The target is a lipocalin-like domain-containing protein.

Target sequence: MVDNSAEIQTIVNLAESGAWQITYFFDDPTDETNHFSGYQFLFNSNGTITASNSTSTVTGTWSVTDDSSSDDSSSDDDIDFNISFASPADFQELSDDWDILSRSNSKIELIDVSGGNGGTDYLTFEKL

Starting minibinder sequence: GKKSYKDYSNKEIKKLAYRAVEEYIKNGITLEEFAKQNDIDDAALLAKLGMDFMKYLRKYRKRQ

The predicted pose of the binder on its target:
């Protein structure tokens, strides 16, 4: 049995380690990166994610969870990076149970299957 | 030479699996056909792709 708790804690520590910007958001088939120009994102230890620019603050929730079902074979890549914003609409589009494509000390790349015609959505955070 | 599982990063494998799901949903291309079209015949890579393919296809179906 694969225990993902150490990997989850590593990802949580990374996300909490600084402020982030969105450098790529592809909501298939549209590149929507520009919607988040000037926003800094903080992944707070209380489970909130805050996005702020010079005039606005938008608050949502985030978590890193094990994506295994009760009958699923365990895998070390079964981790969800969950983001949820209720509003406004541009931030609501970031809401998903994202799959982790890759991560480094300064970059988190997320990927997911789009609900429409089965395309692929991408979301990338880079540390400020 | 022929590509093997060790020649792919985890990121590349994940992207291949998402591409395979997209081809299946949009064009009816089975994973077996996808692998042939992309010259993928390494057993370890096919096993990993199969697991990821089914995982992502299940996620798509839940959202329908």
């Amino acid at each position: 049995m694969v225990d993902n708790s150490a990997e989850i804690q590593t990802i949580v520590n990374l996300a909490e380690s600084g402020a982030w910007q969105i450098t790529y958001f592809f909501d298939d088939p549209t590149d929507e990166t520009n919607h988040f120009s000037g926003y800094q994102f903080l992944f707070n230890s209380n489970g909130t994610i805050t996005a702020s620019n010079s005039t606005s603050t938008v608050t949502g929730t985030w978590s890193v969870t094990d994506d295994s079902s009760s009958d699923d074979s365990s895998s070390d890549d079964d981790i969800d990076f969950n983001i949820s914003f209720a509003s406004p609409a541009d931030f609501q589009e970031l809401s998903d149970d994202w799959d982790i494509l890759s991560r480094s000390n300064s970059k988190i790349e997320l990927i997911d299957v789009s609900g429409g015609n089965g395309g692929t959505d991408y979301l990338t955070f880079e540390k400020l | 030479g022929k590509k093997s599982y060790k020649d792919y990063s985890n990121k590349e494998i994940k992207k291949l699996a998402y591409r395979a799901v997209e081809e299946y949903i949009k064009n009816g291309i089975t994973l077996e056909e996808f692998a042939k079209q992309n010259d993928i015949d390494d057993a370890a890579l096919l096993a990993k792709l199969g697991m990821d393919f089914m995982k992502y296809l299940r996620k798509y179906r839940k959202r329908q």

All structures here are predicted, and every change in binding is computed from them rather than measured.

## Candidate 1

What happens when the binder takes two swaps in helix 1, Y18F and I25L?

Result: Computed binding drops sharply. Y18 hydrogen-bonds to target D99 and lies against I111, D112, V113 and T120, while binder I25 touches target G118. The candidate has no reliable pose. Phenylalanine keeps the ring but lacks the hydroxyl that reaches D99, a plausible cost, though I25L may contribute.

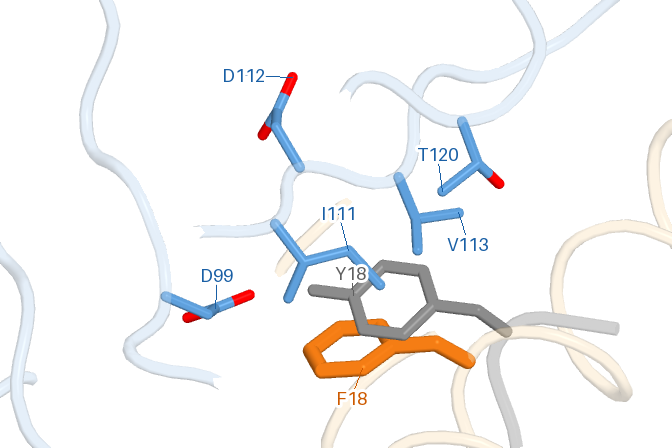
Y18F, with the old side chain in gray, the new one in orange, and target D99, I111, D112, V113 and T120 in blue. Throughout, dashed lines are the polar contacts of just the one model drawn; the discussion ignores those that don't recur across predictions.

## Candidate 2

How does a charge reversal in binder helix 1, E22K, fare?

Result: It ranks far worse. E22 rests on target loop residues G118 and G119, and with lysine there the binder cannot be placed with confidence. Added positive charge might seem to suit this aspartate-rich target, and the contacts do not explain the loss.

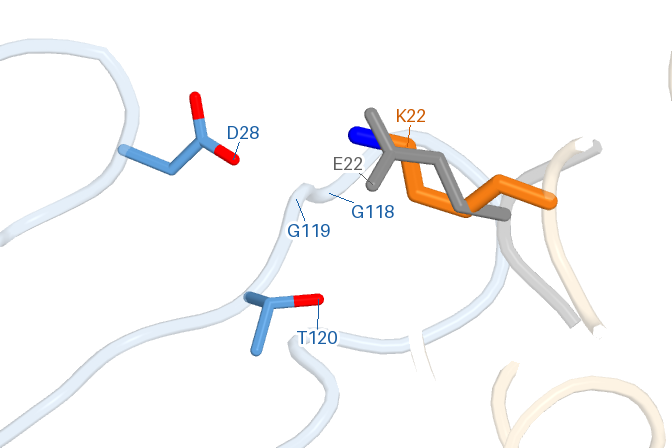
E22K beside target D28, G118, G119 and T120.

## Candidate 3

What comes of pairing K15N in binder helix 1 with Y60R in helix 3?

Result: The modelled interaction gets much weaker. K15 leans on target L101. Binder Y60 covers target V113, G115 and G118 and hydrogen-bonds to the G116 backbone. No dependable pose emerges, perhaps because asparagine is shorter than lysine, or because arginine lacks an aromatic ring.

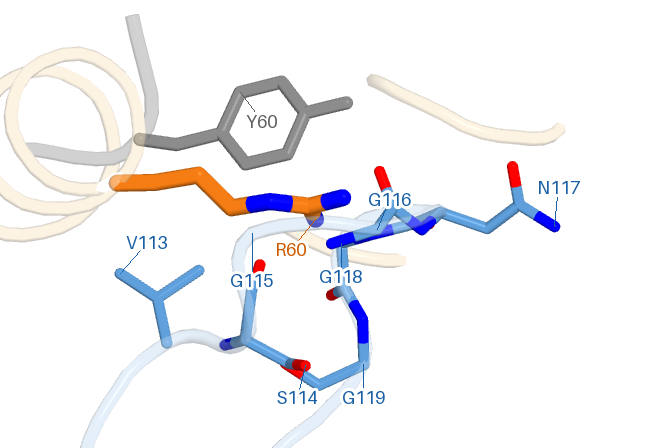
Y60R, overlaid on the earlier pose, with target residues V113 through G119.

## Candidate 4

Suppose the binder trades two positive charges through K26Q and R63F: what follows?

Result: Computed binding falls steeply, and the pose becomes uncertain. K26, in helix 1, touches target N117. Binder R63, in helix 3, forms salt bridges with target D96, D97 and D112 and hydrogen-bonds to the V113 backbone. Phenylalanine cannot pair with those acids, making it the likelier cause, though neither swap is tested alone.

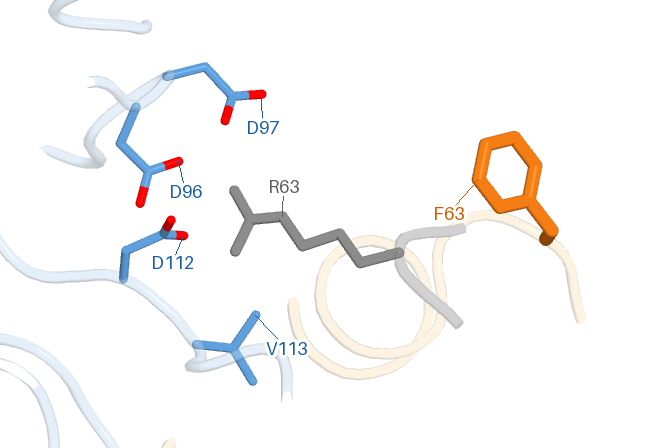
R63F, set on the earlier pose, near target D96, D97, D112 and V113.

## Candidate 5

Where does the binder rank with I25L and Y60H?

Result: Far worse than the working design. Both original residues meet the target's glycine-rich loop at G118, and their replacements yield no trustworthy complex. Leucine branches differently and histidine is a smaller, more polar ring, so either could disturb the fit.

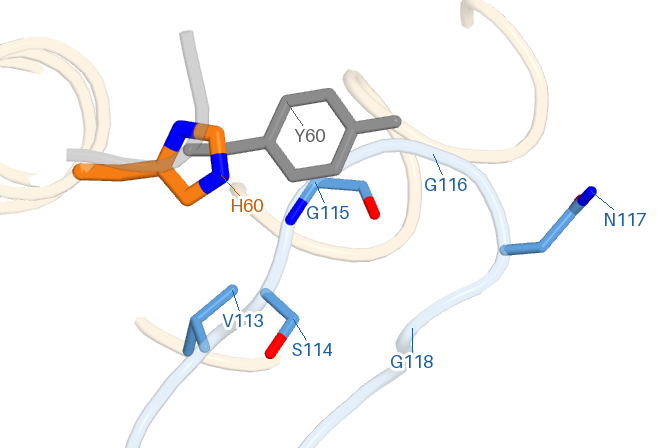
Y60H alongside target residues V113 through G118.

## Candidate 6

What does a larger ring, Y60W, do for the binder?

Result: Computed binding stays about level. Tryptophan keeps tyrosine's packing and its hydrogen bond to the target G116 backbone, and now packs against G116 too. Binder Q64 loses its hydrogen bond to the target G115 backbone, possibly offsetting that gain. The swap is not kept.

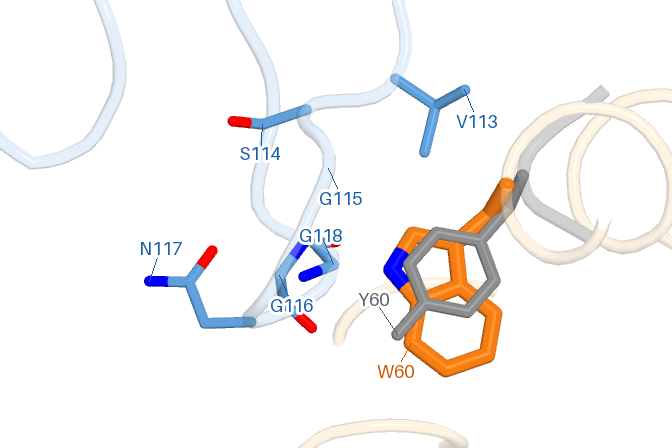
Y60W with target V113, G115, G116 and G118.

## Candidate 7

And if the same binder position takes leucine, Y60L?

Result: The modelled interaction weakens greatly, leaving no convincing pose. Leucine is hydrophobic, but has neither a flat face for the target's glycines nor a side-chain donor for the G116 backbone. Tyrosine and tryptophan have both, which suggests that hydrophobicity alone is not enough here.

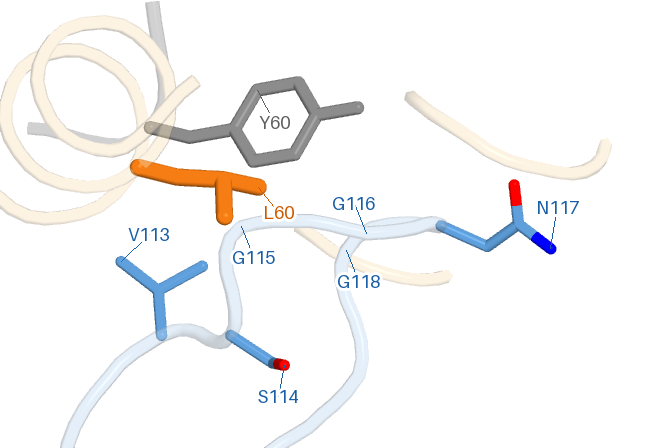
Y60L, superimposed on the earlier pose, with target residues V113 through G118.

## Candidate 8

How does the binder respond to an aromatic swap in helix 1, E22Y?

Result: It ranks much worse. Glutamate lies against target G118 and G119, whereas the tyrosine version has no secure placement. Since lysine also fares badly in this background, glutamate's charge or size may matter, but the contacts do not settle it.

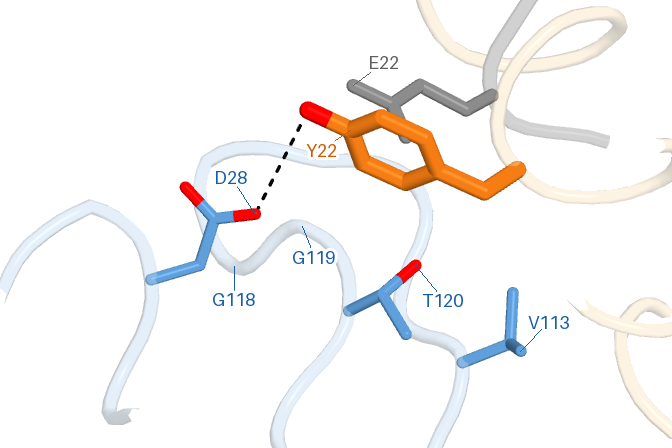
E22Y near target D28, V113, G118, G119 and T120.

## Candidate 9

What is the effect of K15A together with R63K in the binder?

Result: Computed binding goes far down, with no reliable pose to inspect. Alanine removes most of the chain that touches target L101. Lysine keeps the charge at binder position 63 but lacks the broad guanidinium group that engages target D96, D97 and D112. Either loss could be responsible.

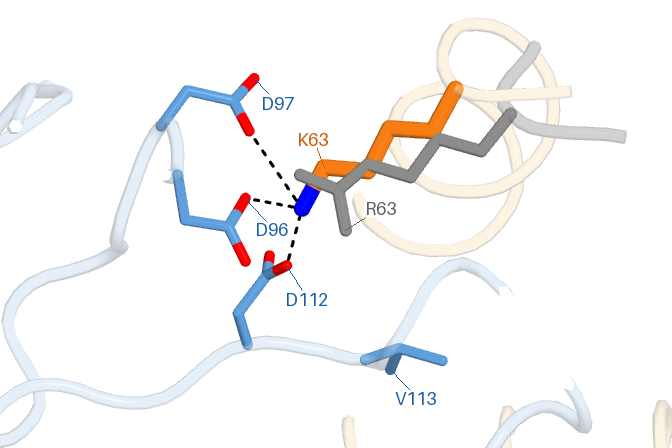
R63K with target D96, D97, D112 and V113.

## Candidate 10

How do the binder swaps Y18S and K59F play out?

Result: The candidate ranks far worse, and its pose is unresolved. K59, in helix 3, forms a salt bridge with target D112, hydrogen-bonds to the D97 backbone and touches V113. Phenylalanine can make neither polar contact, while serine removes binder Y18's ring. Both probably carry a cost.

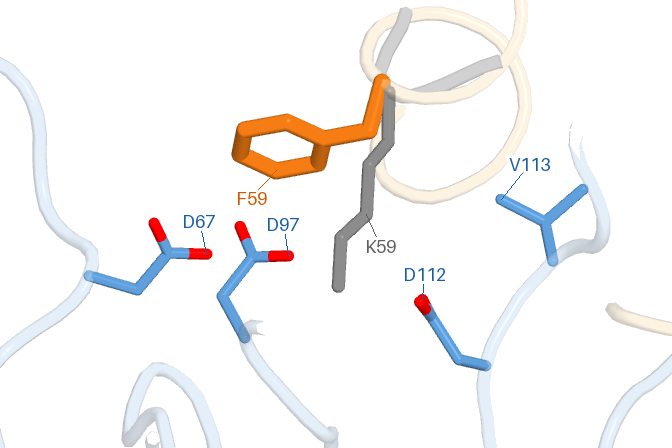
K59F, placed on the earlier pose, near target D67, D97, D112 and V113.

## Candidate 11

Does exchanging one positive binder residue for another, K15R, matter?

Result: The modelled interaction is essentially unchanged. Arginine still touches target L101 and adds packing and a hydrogen bond with Y122. Binder E22 gains a hydrogen bond to target T120 but loses contact with G118. Extra contacts need not raise the ranking, and the working design keeps K15.

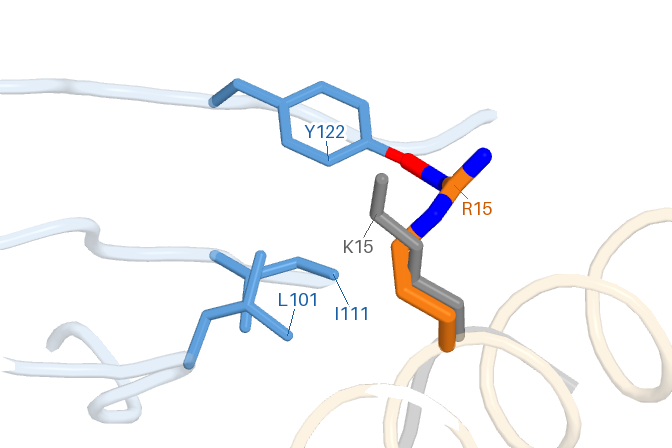
K15R beside target L101, I111 and Y122.

## Candidate 12

What if binder helix 1 carries Y18L and K26Y?

Result: Computed binding declines heavily, and no clear pose is found. Leucine cannot reproduce Y18's hydrogen bond to target D99, and tyrosine puts a bulky ring where lysine meets target N117. Their effects cannot be separated.

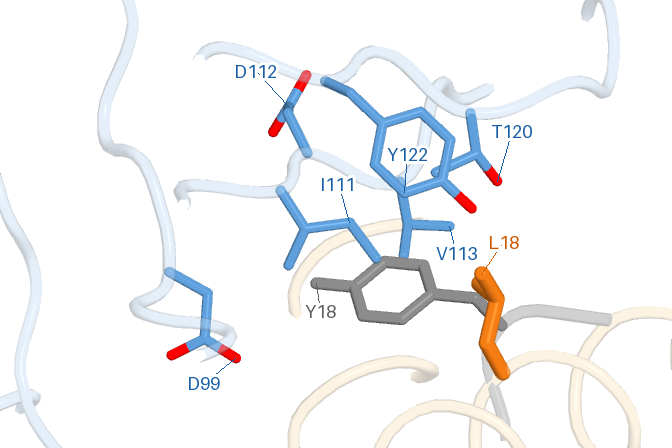
Y18L among target D99, I111, D112, V113, T120 and Y122.

## Candidate 13

How does the binder fare with K14E and K59M?

Result: The modelled interaction becomes far weaker, with no credible placement. K14, in helix 1, forms a salt bridge with target D99, hydrogen-bonds to the I100 backbone and touches L101. Glutamate would be expected to repel D99, and methionine cannot maintain binder K59's salt bridge to target D112.

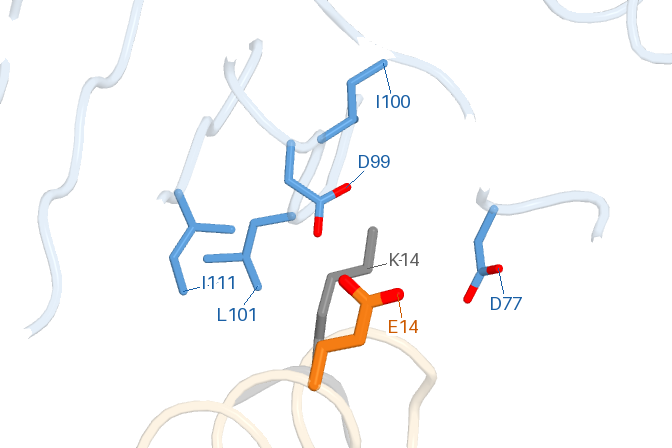
K14E, overlaid on the earlier pose, near target D77, D99, I100 and L101.

## Candidate 14

What does reversing the charge at binder position 15, K15E, bring?

Result: Computed binding goes up, and K15E enters the working design. Glutamate rests on target L101, as lysine does. Binder E22 gains a hydrogen bond to target T120, while binder K59 stops touching target V113. That hydrogen bond also appears with K15R, which ranks no better, so the contacts do not clearly explain the gain.

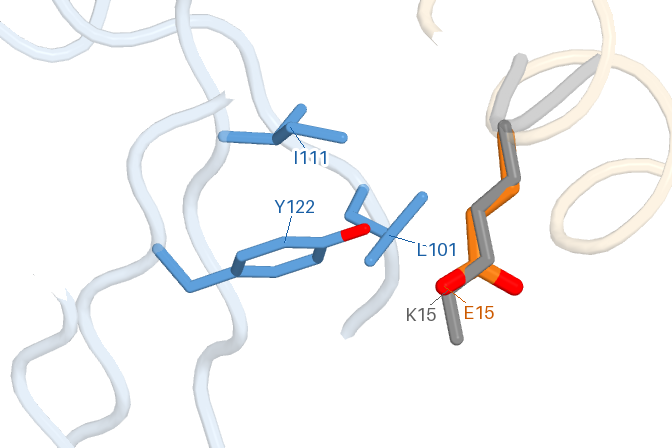
K15E with target L101, I111 and Y122.

## Candidate 15

What follows when E15N and E22T neutralize two binder acids?

Result: This ranks far worse than the working design and gives no dependable pose. E15 touches target L101. Binder E22, although near the like charge of target D28, lies on G118 and G119 and hydrogen-bonds to T120. The shorter replacements may not reach these partners.

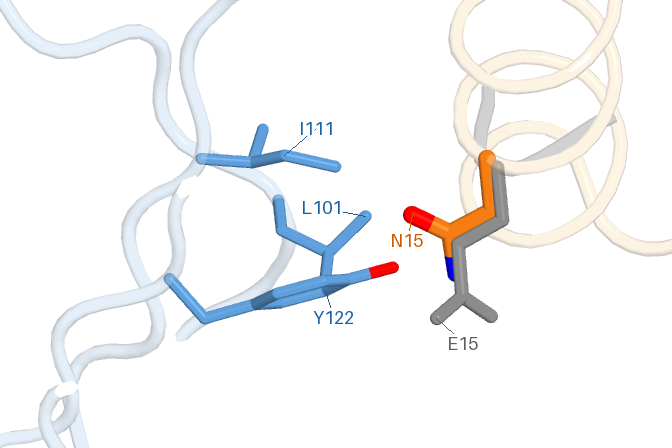
E15N, set on the earlier pose, beside target L101, I111 and Y122.

## Candidate 16

How do two charge-preserving binder swaps, K14R and E15D, compare with the working design?

Result: Computed binding is much lower, and the placement is uncertain. Arginine may fit poorly where lysine meets target D99 and the I100 backbone, or aspartate may be too short for target L101. Keeping the charges evidently does not suffice.

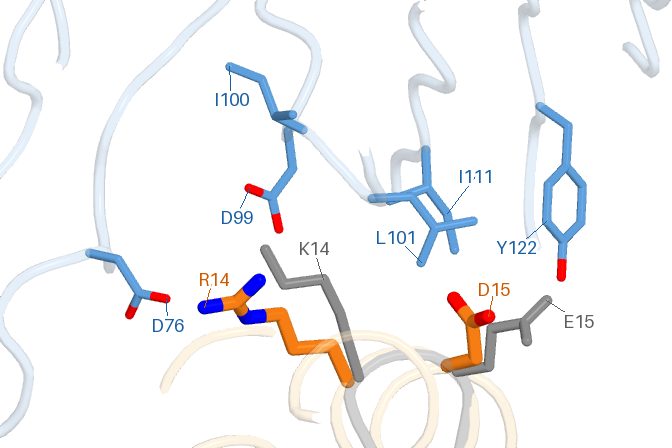
K14R and E15D, superimposed on the earlier pose, with target D99, I100, L101 and Y122.

## Candidate 17

What happens when the binder combines E22K with D52K in helix 3?

Result: The modelled interaction gets stronger, and both swaps join the working design. D52 has no steady target contact, whereas K52 forms a salt bridge with target D77. Binder K22 touches only target G119, giving up G118 and T120 but ending the like-charge pairing with D28.

Elsewhere, binder K55 and K59 gain salt bridges to target D67 and D97, respectively, and binder Y56 regains a hydrogen bond to target D99. Binder K26 loses a salt bridge to target D28. Because E22K alone ranks far worse in candidate 2, D52K plausibly drives the gain, though the background now also includes E15.

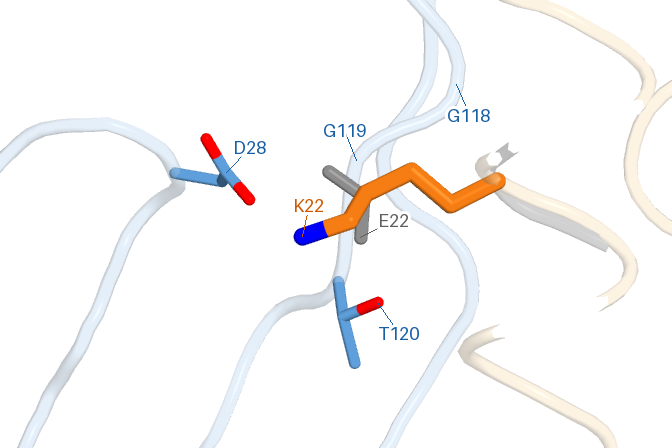
E22K near target D28, G118, G119 and T120.

## Candidate 18

Where do E15L and Y60W together take the binder?

Result: It ranks better, and both swaps are carried forward. Leucine keeps the contact with target L101, giving it a nonpolar partner. Binder W60 still lies on target V113 but no longer on G115 or G118, and the backbone hydrogen bond moves from G116 to S114. Y60W alone makes little difference in candidate 6, which points toward leucine, but tryptophan's contacts differ here and it may share the credit.

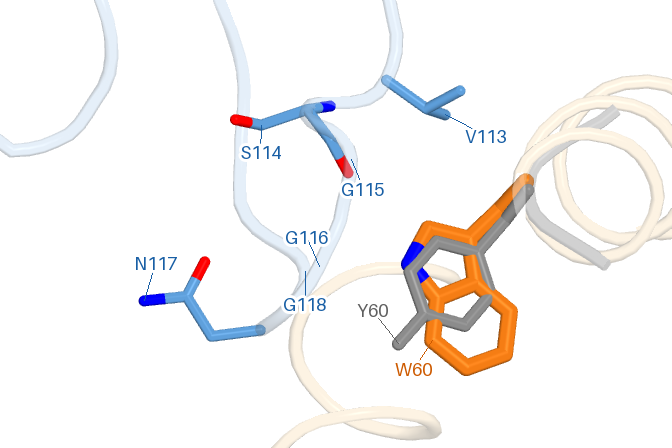
Y60W alongside target residues V113 through G118.

## Candidate 19

What do Y18R and I25H do in binder helix 1?

Result: Computed binding goes down sharply, so the working design stands. Y18 spans target D99, I111, D112, V113 and T120, and binder I25 touches target G118. The candidate has no reliable pose, possibly because these more polar side chains replace that packing poorly.

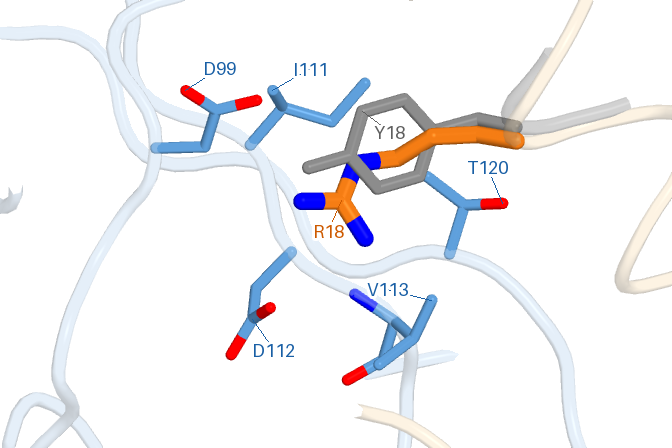
Y18R, placed on the earlier pose, with target D99, I111, D112, V113 and T120.

## The final design

The best design is candidate 18, which ranks far better than the start and differs from it by K15L, E22K, D52K and Y60W.

Final sequence: GKKSYKDYSNKEIKLLAYRAVKEYIKNGITLEEFAKQNDIDDAALLAKLGMKFMKYLRKWRKRQ

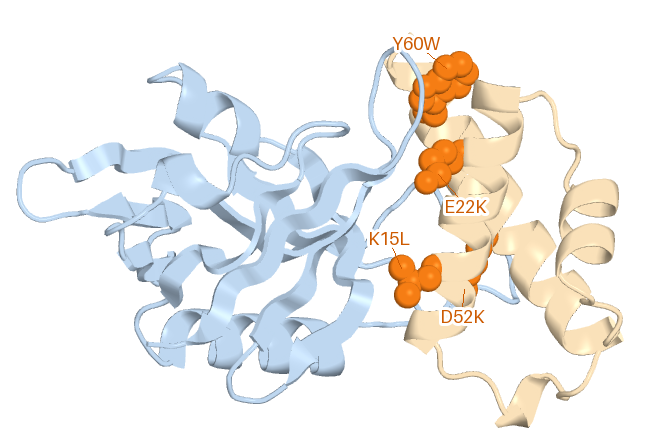
The final complex, with the target in pale blue, the binder in pale orange and the side chains that differ from the start as orange spheres.

## What this target wants

The predictions favor positive side chains placed against particular target aspartates. Binder K14 pairs with target D99, K52 with D77, K55 with D78, K59 with D97 and D112, and R63 with D96, D97 and D112. Binder K11 and Y56, neither of them varied, add a salt bridge to target E109 and a hydrogen bond to target D99, respectively. Placement seems to matter more than net charge: K15E raises computed binding, and lysine at binder position 22 is favored only in the candidate that also brings K52.

They also favor two large aromatic residues that can donate hydrogen bonds. Binder Y18 lies across the target strand at I111 to V113 while reaching D99, and tyrosine or tryptophan at binder position 60 meets target V113 and the adjoining loop backbone. At binder position 15, lysine, arginine, glutamate and leucine all manage contact with target L101, with leucine in the best design.

The predictions argue against leucine at binder position 60 and against lone swaps to lysine or tyrosine at position 22 of the starting design. Every candidate that replaces binder K14, Y18, I25, K26, K59 or R63 also ranks far worse, even with a similar residue. Those swaps all come in pairs, so they call for caution at each position without showing that any one is indispensable.